# Mutating a nanobody against fish interleukin-8

The starting design was a 126-residue nanobody modelled against interleukin-8 (IL-8), a chemokine, from a teleost fish.

Target: MCLKLESRVIPQNSLRSVEIFPKGSHCKNTEVIAGLVSGEKICLNPQTMWVKKLIRFIEKKEKMIRKA

Starting nanobody: QVQLVESGGGSVQAGGSLRLSCAASGNTFSIFSVGWFRQAPGKEREGVAALPTFDGTTYYADSVKGRFTVSLDNAKNTVYLQMNSLKPEDTALYYCAARVIRFQGRRVTFSNYDYWGQGTQVTVSA

Here is the predicted structure of the unmutated complex.
């Protein structure tokens, strides 16, 4: 559950993990939780272009790995 | 396992150009990012360029910006570093390195640079 969204671009070297929680009946919006190399977890704004690109990239990679 | 092999190094006069190649093999679908690094004798290894993020953005060290260009050939699983206007200060052993993406359920993790090539020597004479 995200209370505060980060809209600034996160440097890729700072990004350790991402969890994507799709929009559903209990959640009005898709939630994207980033884990940073610092150990901090932040909620990304899924409406920003860079986060949309991140999600598409992750989905494409998952698809390619499953085909292999 | 990802394997990386650099090639294209050599000797060139100042002002010249070289193109380095980083050929990837093995589990290449897992590659998230490829970076170029260099190490001159007696100095620390430094990042030179990083190819491309999920938004297509490349990163360059200030010392090479405007002179070096990184590109990708997906069909060949090969990353290139085009080096123009070379200076003696660019003399170094050049490495490519890869970060990989891993999936576990809805969690996605991004490694540090865990896979490295053996390096290719670039020598720029005055």
């Amino acid at each position: 559950m995200c209370l505060k969204l980060e809209s600034r671009v996160i440097p890729q070297n700072s990004l350790r993990s991402v969890e994507i929680f799709p929009k559903g009946s209990h959640c009005k919006n898709t939630e994207v939780i980033a884990g940073l190399v610092s150990g901090e977890k932040i909620c990304l704004n899924p409406q920003t272009m860079w986060v949309k690109k991140l999600i598409r990239f992750i989905e494409k990679k998952e698809k390619m790995i499953r085909k292999a | 396992q990802v394997q990386l092999v650099e090639s294209g190094g050599g000797s060139v006069q100042a002002g010249g150009s070289l193109r380095l190649s980083c050929a990837a093999s093995g589990n290449t679908f897992s590659i998230f990012s490829v970076g170029w690094f260099r190490q001159a004798p007696g100095k620390e290894r430094e990042g030179v360029a990083a190819l491309p993020t999920f938004d297509g953005t490349t990163y360059y060290a200030d010392s090479v910006k405007g002179r070096f260009t990184v590109s990708l050939d997906n069909a060949k699983n090969t990353v290139y570093l085009q080096m123009n206007s070379l200076k003696p200060e660019d003399t170094a052993l050049y490495y490519c390195a890869a970060r990989v993406i891993r999936f576990q359920g809805r969690r996605v993790t991004f490694s540090n640079y865990d896979y490295w090539g053996q390096g290719t020597q670039v020598t720029v004479s005055a």

Numbering runs sequentially along each chain rather than following an antibody scheme. The nanobody's CDR3 lay along an IL-8 strand, where binder Val108 and Phe110 formed backbone hydrogen bonds with target Val18 and Arg16. All three CDRs also reached the helical surface around IL-8 Phe57 and Lys61.

All structures and binding effects here come from calculation, not experiment. Each round mutated the best nanobody so far, called the template, and was compared with it.

## Round 1: p.Phe54Val

Phe54 in CDR2 rested against IL-8 Gln12, Leu54 and Phe57. With valine there, predicted binding was essentially unchanged, and the template stayed as it was. Valine reached the same residues, suggesting that a smaller hydrophobic side chain could cover this patch.

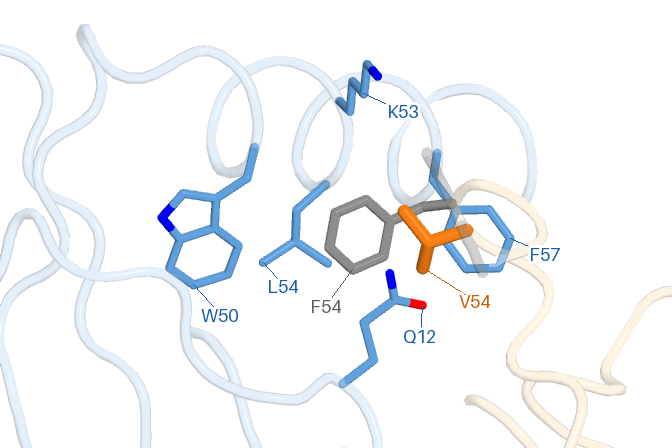
The p.Phe54Val mutation beside IL-8 Gln12, Leu54 and Phe57, with the old side chain gray, the new one orange and target residues blue. Only one of the repeated predictions is pictured each time, with dashes for its possible hydrogen bonds; the description keeps to bonds found in a majority of the models.

## Round 2: p.Pro52Ala + p.Thr53Leu

In CDR2, Pro52 had no consistent contact with the target, and Thr53 only grazed IL-8 Gln12. Predicted affinity rose, and the double mutant became the template.

Ala52 now met target Gln12, and Leu53 lay against target Phe57. Binder Ser33 and Arg99 gained hydrogen bonds to that glutamine, although a backbone bond from binder Ile31 to IL-8 Lys61 was lost. Leucine suits an aromatic neighbour, and removing proline may have let the loop settle, but neither mutation was tested alone.

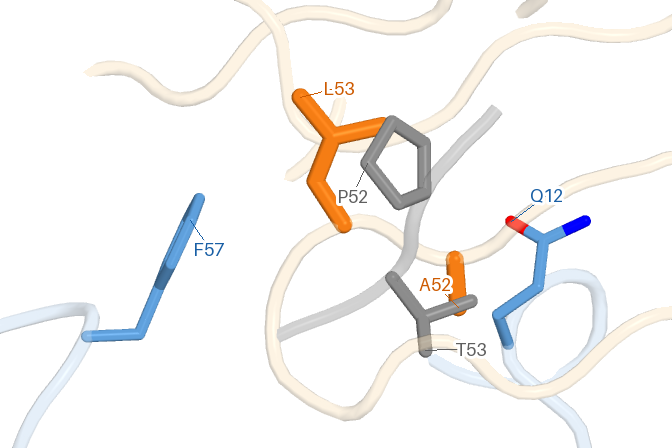
The p.Pro52Ala + p.Thr53Leu mutations with IL-8 Gln12 and Phe57.

## Round 3: p.Arg106Gly + p.Phe110Ile

These CDR3 residues lined the target strand, Arg106 against IL-8 Ile20 and Phe21, and Phe110 along IL-8 Leu15 to Val18. Predicted binding was reduced, so the pair was dropped.

Gly106 only skimmed the strand. Ile110 kept its backbone pairing with target Arg16 but no longer covered target Ser17 or Val18. Lost side-chain contact or glycine's extra flexibility could have been responsible, and this round could not separate them.

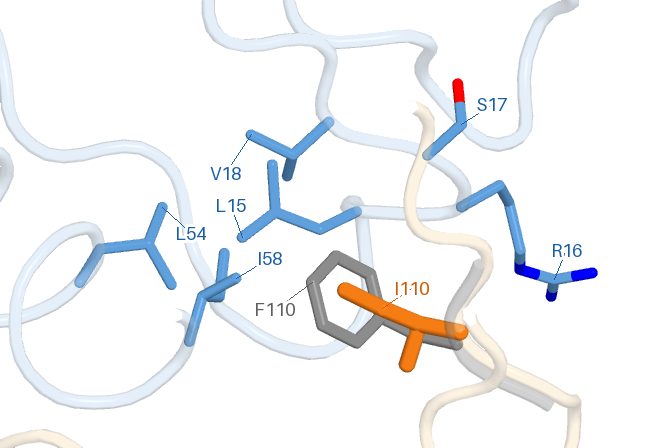
The p.Phe110Ile mutation beside IL-8 Leu15, Arg16, Ser17 and Val18.

## Round 4: p.Phe110His

Phe110 covered IL-8 Leu15 to Val18 and hydrogen-bonded to target Arg16 through its backbone. Histidine was computed to be strongly unfavorable and was rejected.

The mutant could not be placed reliably on the target, so its contacts are unknown. A plausible reading is that a polar imidazole ring fits poorly beside the target's leucine and valine.

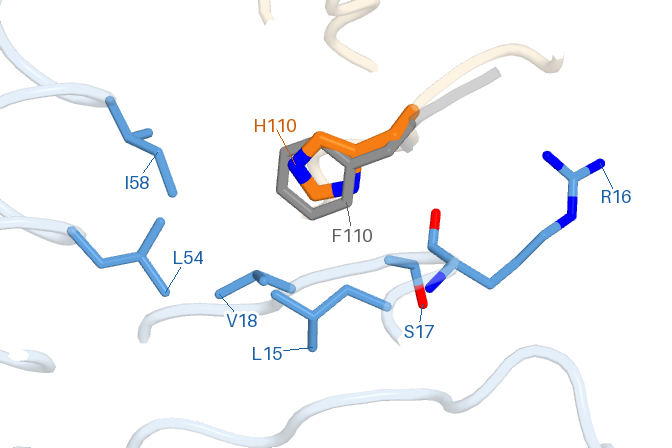
The p.Phe110His mutation with IL-8 Leu15, Val18, Leu54 and Ile58.

## Round 5: p.Arg99Gln + p.Ser111Tyr

Arg99 in CDR3 hydrogen-bonded to IL-8 Gln12 and to the target backbone at Gln12 and Leu15, while binder Ser111 just brushed target Arg16. Predicted affinity fell sharply, and the template was kept.

Gln99 made only glancing contact, and Tyr111 found no lasting partner. Binder Ser33 and Tyr113 also lost their bonds to target Gln12. Glutamine probably lacked the reach and donor groups to sustain this network, though the tyrosine may have contributed.

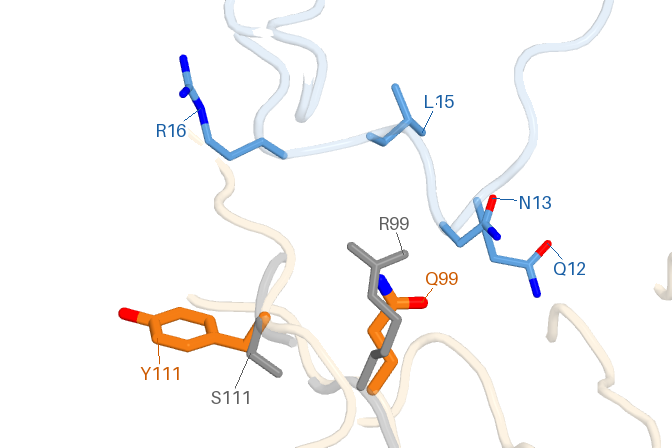
The p.Arg99Gln + p.Ser111Tyr mutations near IL-8 Gln12, Asn13, Leu15 and Arg16.

## Round 6: p.Phe54Tyr

In the template, Phe54 of CDR2 sat against IL-8 Trp50, Lys53, Leu54 and Phe57. Adding a hydroxyl left predicted binding about the same, and tyrosine was not adopted.

Tyr54 retained target Leu54 and Phe57 but not the other neighbours. Together with the valine result, this suggests a forgiving position where hydrophobic contact mattered more than exact shape.

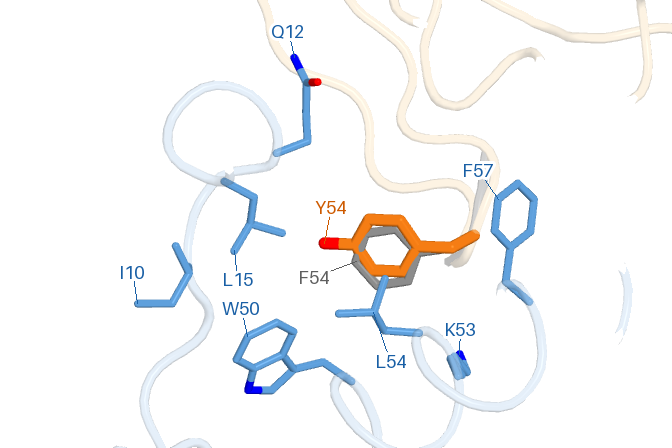
The p.Phe54Tyr mutation beside IL-8 Trp50, Lys53, Leu54 and Phe57.

## Round 7: p.Phe29Gly + p.Arg106Tyr

Phe29 in CDR1 touched IL-8 Met64 and made a backbone hydrogen bond to target Lys61. Arg106 in CDR3 lay against target Ile20 and Phe21. The combination was computed to be unfavorable and was discarded.

Gly29 kept the backbone bond but lost the methionine contact. Tyr106 met target Glu19 and Phe21 and paired with the backbone of target Ile20. Stripping a ring from the helix may have outweighed that new bond, although losing the arginine could also have mattered.

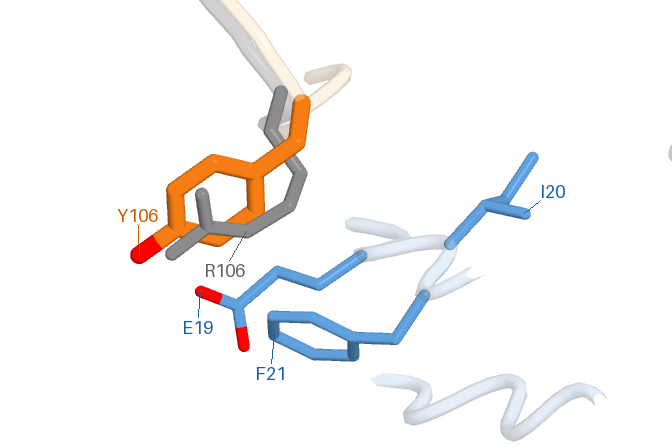
The p.Arg106Tyr mutation with IL-8 Glu19, Ile20 and Phe21.

## Round 8: p.Phe103Arg + p.Arg106Tyr

Phe103 in CDR3 nestled among the helix residues Ile58, Lys61, Glu62 and Ile65 of IL-8, while binder Arg106 contacted target Ile20 and Phe21. Predicted binding was greatly reduced, leaving the template in place.

Tyr106 again paired with the strand, but Arg103 scarcely reached target Ile58 and Glu62. A charged group is a poor substitute for a ring between isoleucines, which likely explains much of this loss.

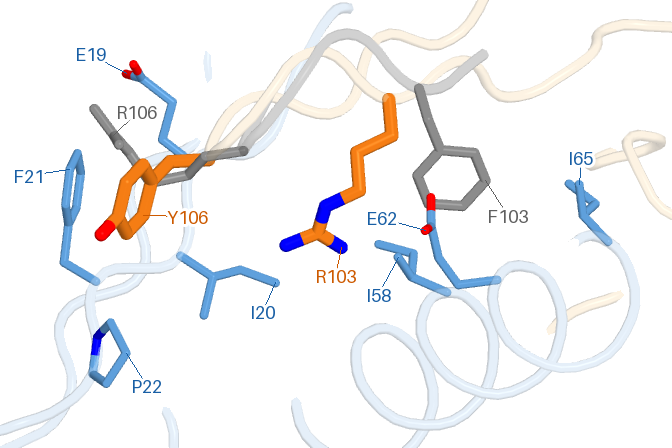
The p.Phe103Arg + p.Arg106Tyr mutations with IL-8 Ile20, Phe21, Ile58, Glu62 and Ile65.

## Round 9: p.Phe110Ile + p.Asn112Pro

Within CDR3, Phe110 spanned IL-8 Leu15 to Val18, and Asn112 lightly touched target Arg16. Predicted affinity hardly moved, and neither mutation was carried forward.

Ile110 kept its contact with target Leu15 and its backbone pairing with target Arg16, while Pro112 stayed peripheral. Isoleucine therefore seemed tolerable. That points toward p.Arg106Gly as the problem in round 3, unless proline compensated here.

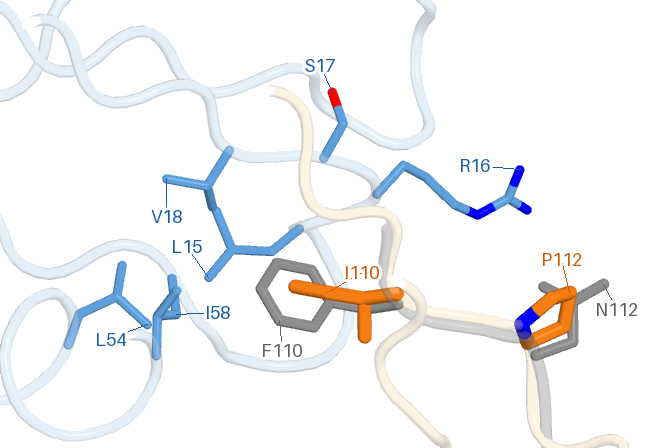
The p.Phe110Ile + p.Asn112Pro mutations along IL-8 Leu15, Arg16, Ser17 and Val18.

## Round 10: p.Ser33Leu

Ser33 in CDR1 sat against IL-8 Gln12 and hydrogen-bonded to it. This single mutation caused a steep fall in predicted affinity and was rejected.

Leu33 contacted target Asn13 instead. Binder Arg99 lost its bonds to target Gln12, which picked up binder Phe54 and Asp55 as partners. Leucine cannot replace the serine's hydrogen bond, and its bulk apparently displaced the glutamine.

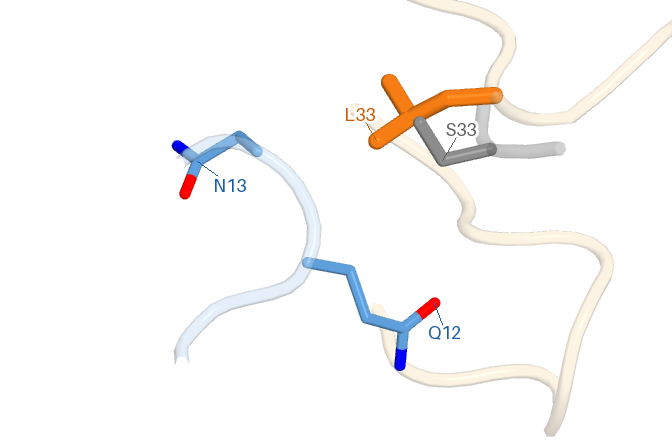
The p.Ser33Leu mutation beside IL-8 Gln12 and Asn13.

## Round 11: p.Tyr59Arg + p.Phe103Ala

Tyr59 in CDR2 touched IL-8 Pro11 and Gln12, bonding to the latter's backbone. Phe103 in CDR3 covered target Ile58, Lys61, Glu62 and Ile65. Predicted binding was reduced, and the template stood.

Neither new side chain held a contact with the target. The result was consistent with the helix favoring a large hydrophobe at binder position 103, but the missing tyrosine could share the blame.

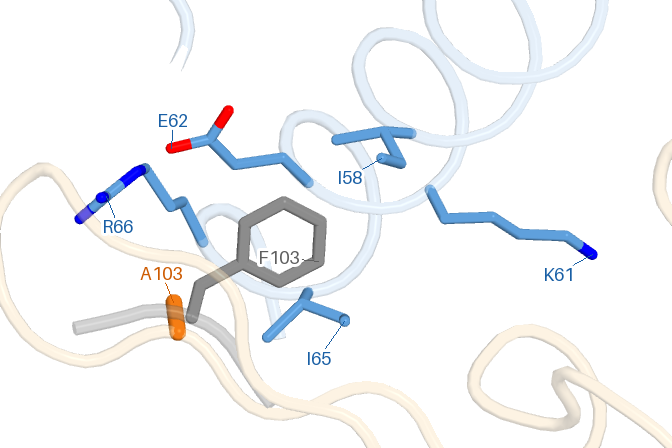
The p.Phe103Ala mutation facing IL-8 Ile58, Lys61, Glu62 and Ile65.

## Round 12: p.Phe32Gln + p.Arg106Phe

Phe32 in CDR1 lay against IL-8 Gln12 and Phe57, and Arg106 in CDR3 against target Ile20 and Phe21. Together the mutations were computed to be highly unfavorable, so both were dropped.

Gln32 hydrogen-bonded to target Gln12 but lost target Phe57, and binder Ser33 lost its own bond to the glutamine. Phe106 behaved much as tyrosine had, pairing with the backbone of target Ile20. Disruption around Gln12 is a likely cause, though the pair was not separated.

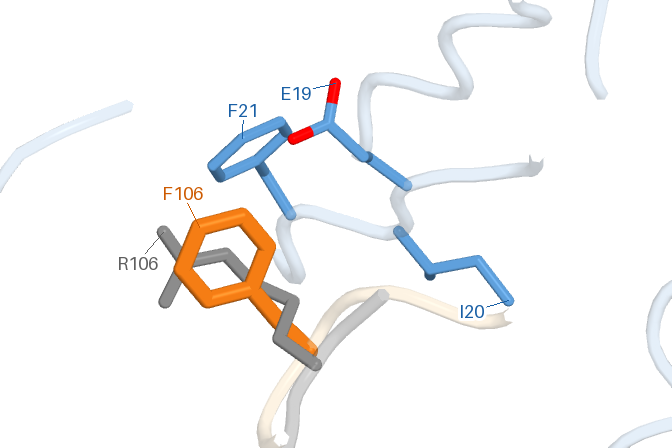
The p.Arg106Phe mutation with IL-8 Glu19, Ile20 and Phe21.

## Round 13: p.Ile101Tyr + p.Arg106Ser

In CDR3, Ile101 touched IL-8 Ile58, and Arg106 leaned on target Ile20 and Phe21. Predicted affinity fell a long way, and the template was retained.

Tyr101 reached target Phe57 and Lys61. Ser106 bonded to target Glu19 and the backbone of target Ile20, but gave up target Phe21. These reasonable-looking contacts do not readily explain so large a loss.

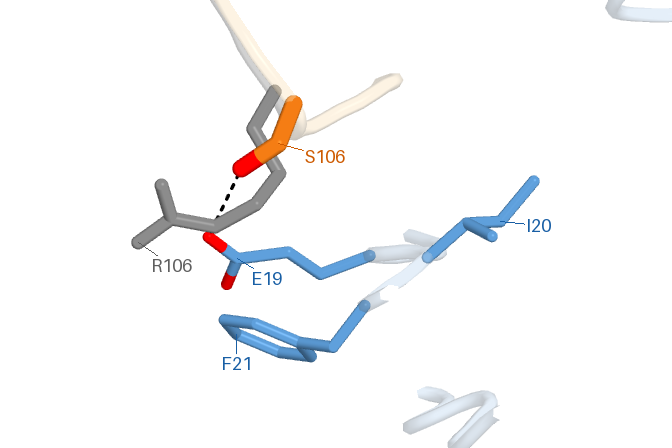
The p.Arg106Ser mutation beside IL-8 Glu19, Ile20 and Phe21.

## Round 14: p.Ala50Asn

Ala50 in CDR2 was only marginally in contact with IL-8 Gln12. Predicted binding improved with asparagine, and this mutant became the template.

Asn50 hydrogen-bonded to the target glutamine, while binder Tyr59 ceased to rest against it. A short amide side chain probably supplied a polar partner that alanine could not, without crowding the site.

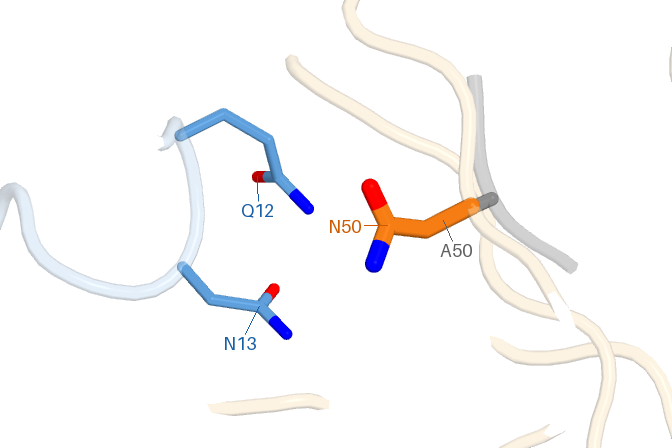
The p.Ala50Asn mutation near IL-8 Gln12 and Asn13.

## Round 15: p.Ile101Met + p.Thr109Asn

Ile101 in CDR3 contacted IL-8 Ile58, while binder Thr109 skimmed target Arg16 and Ser17. The pair was computed to be favorable and was carried into the template.

Met101 lay against target Phe57 and Lys61, and Asn109 remained peripheral. Binder Arg106 gained backbone pairing with target Ile20, and binder Asn112 bonded to target Arg16, although some other helix contacts were lost. Tyrosine had reached the same residues as methionine in an unfavorable pair, so any benefit may have come from methionine's flexible fit. Asparagine could equally have helped the loop's shape.

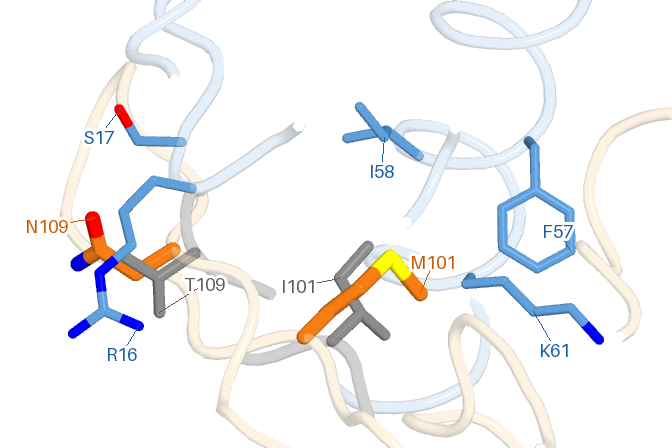
The p.Ile101Met + p.Thr109Asn mutations with IL-8 Arg16, Ser17, Phe57, Ile58 and Lys61.

## Round 16: p.Phe32Tyr + p.Arg107Asn

Phe32 in CDR1 now touched IL-8 Gln12 and Leu54. Arg107 in CDR3 lay against target Glu19, near the like-charged target Lys41. Predicted affinity fell, and the mutations were discarded.

Tyr32 lost the leucine contact, Asn107 only brushed the strand, and binder Tyr113 lost its bonds to target Gln12 and Asn13. The added hydroxyl may have disturbed that cluster, or removing a positive charge beside the glutamate may have cost more than it relieved near the lysine.

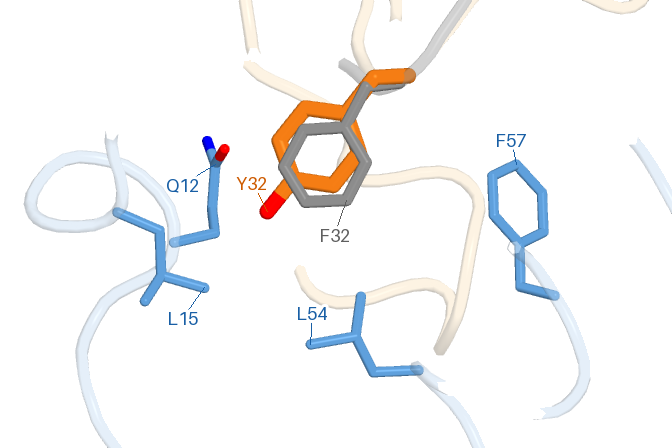
The p.Phe32Tyr mutation with IL-8 Gln12, Leu15, Leu54 and Phe57.

## Round 17: p.Asn109Leu + p.Phe110Leu

In CDR3, Asn109 grazed IL-8 Arg16 and Ser17, and Phe110 covered target Leu15 to Val18. Predicted binding was effectively unchanged, so the template stayed.

Leu109 remained peripheral. Leu110, like isoleucine before it, kept the contact with target Leu15 and the backbone pairing with target Arg16. Position 110 thus appeared to need hydrophobicity more than a ring.

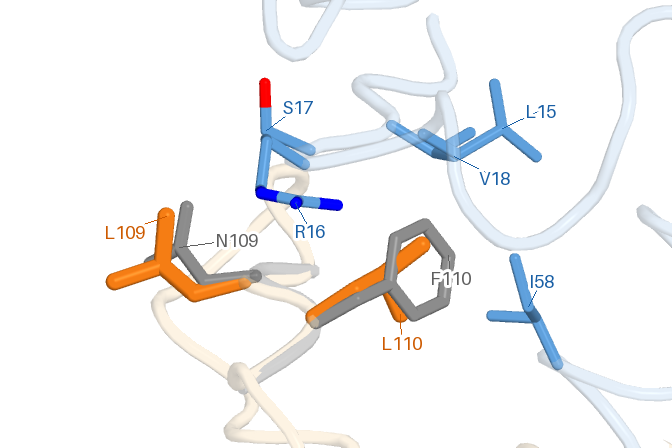
The p.Asn109Leu + p.Phe110Leu mutations along IL-8 Leu15, Arg16, Ser17 and Val18.

## The final design and what this target favors

The best design was the round 15 template, carrying p.Ala50Asn + p.Pro52Ala + p.Thr53Leu + p.Ile101Met + p.Thr109Asn. Its predicted binding was greatly improved over the start, and its interface was modelled with confidence.

Final nanobody: QVQLVESGGGSVQAGGSLRLSCAASGNTFSIFSVGWFRQAPGKEREGVANLALFDGTTYYADSVKGRFTVSLDNAKNTVYLQMNSLKPEDTALYYCAARVMRFQGRRVNFSNYDYWGQGTQVTVSA

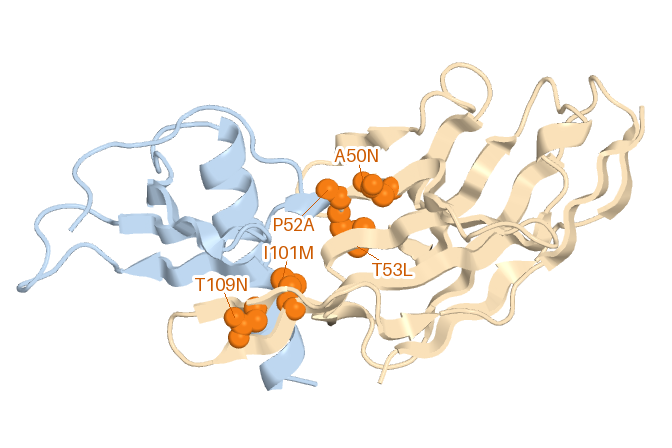
The final complex, with IL-8 pale blue, the nanobody pale orange and side chains that differ from the start as orange spheres.

The predictions favor surrounding IL-8 Gln12 with hydrogen-bonding partners: small Ser33 and Asn50, long Arg99, and Tyr113 on the binder. Against the target helix from Leu54 to Ile65, they favor hydrophobic side chains, namely binder Phe29, Phe32, Leu53, Met101 and Phe103, with latitude at position 54.

Along the target strand, they favor backbone pairing through binder positions 106, 108 and 110, with phenylalanine, leucine or isoleucine at 110. Binder Arg106 and Arg107 look worth keeping, although they were only ever replaced alongside other mutations.

The clearest things to avoid, by these predictions, are a bulky hydrophobe at binder position 33 and a polar ring at 110. With less certainty, they also argue against shortening Arg99, making position 32 more polar, or putting a small or charged residue at 103.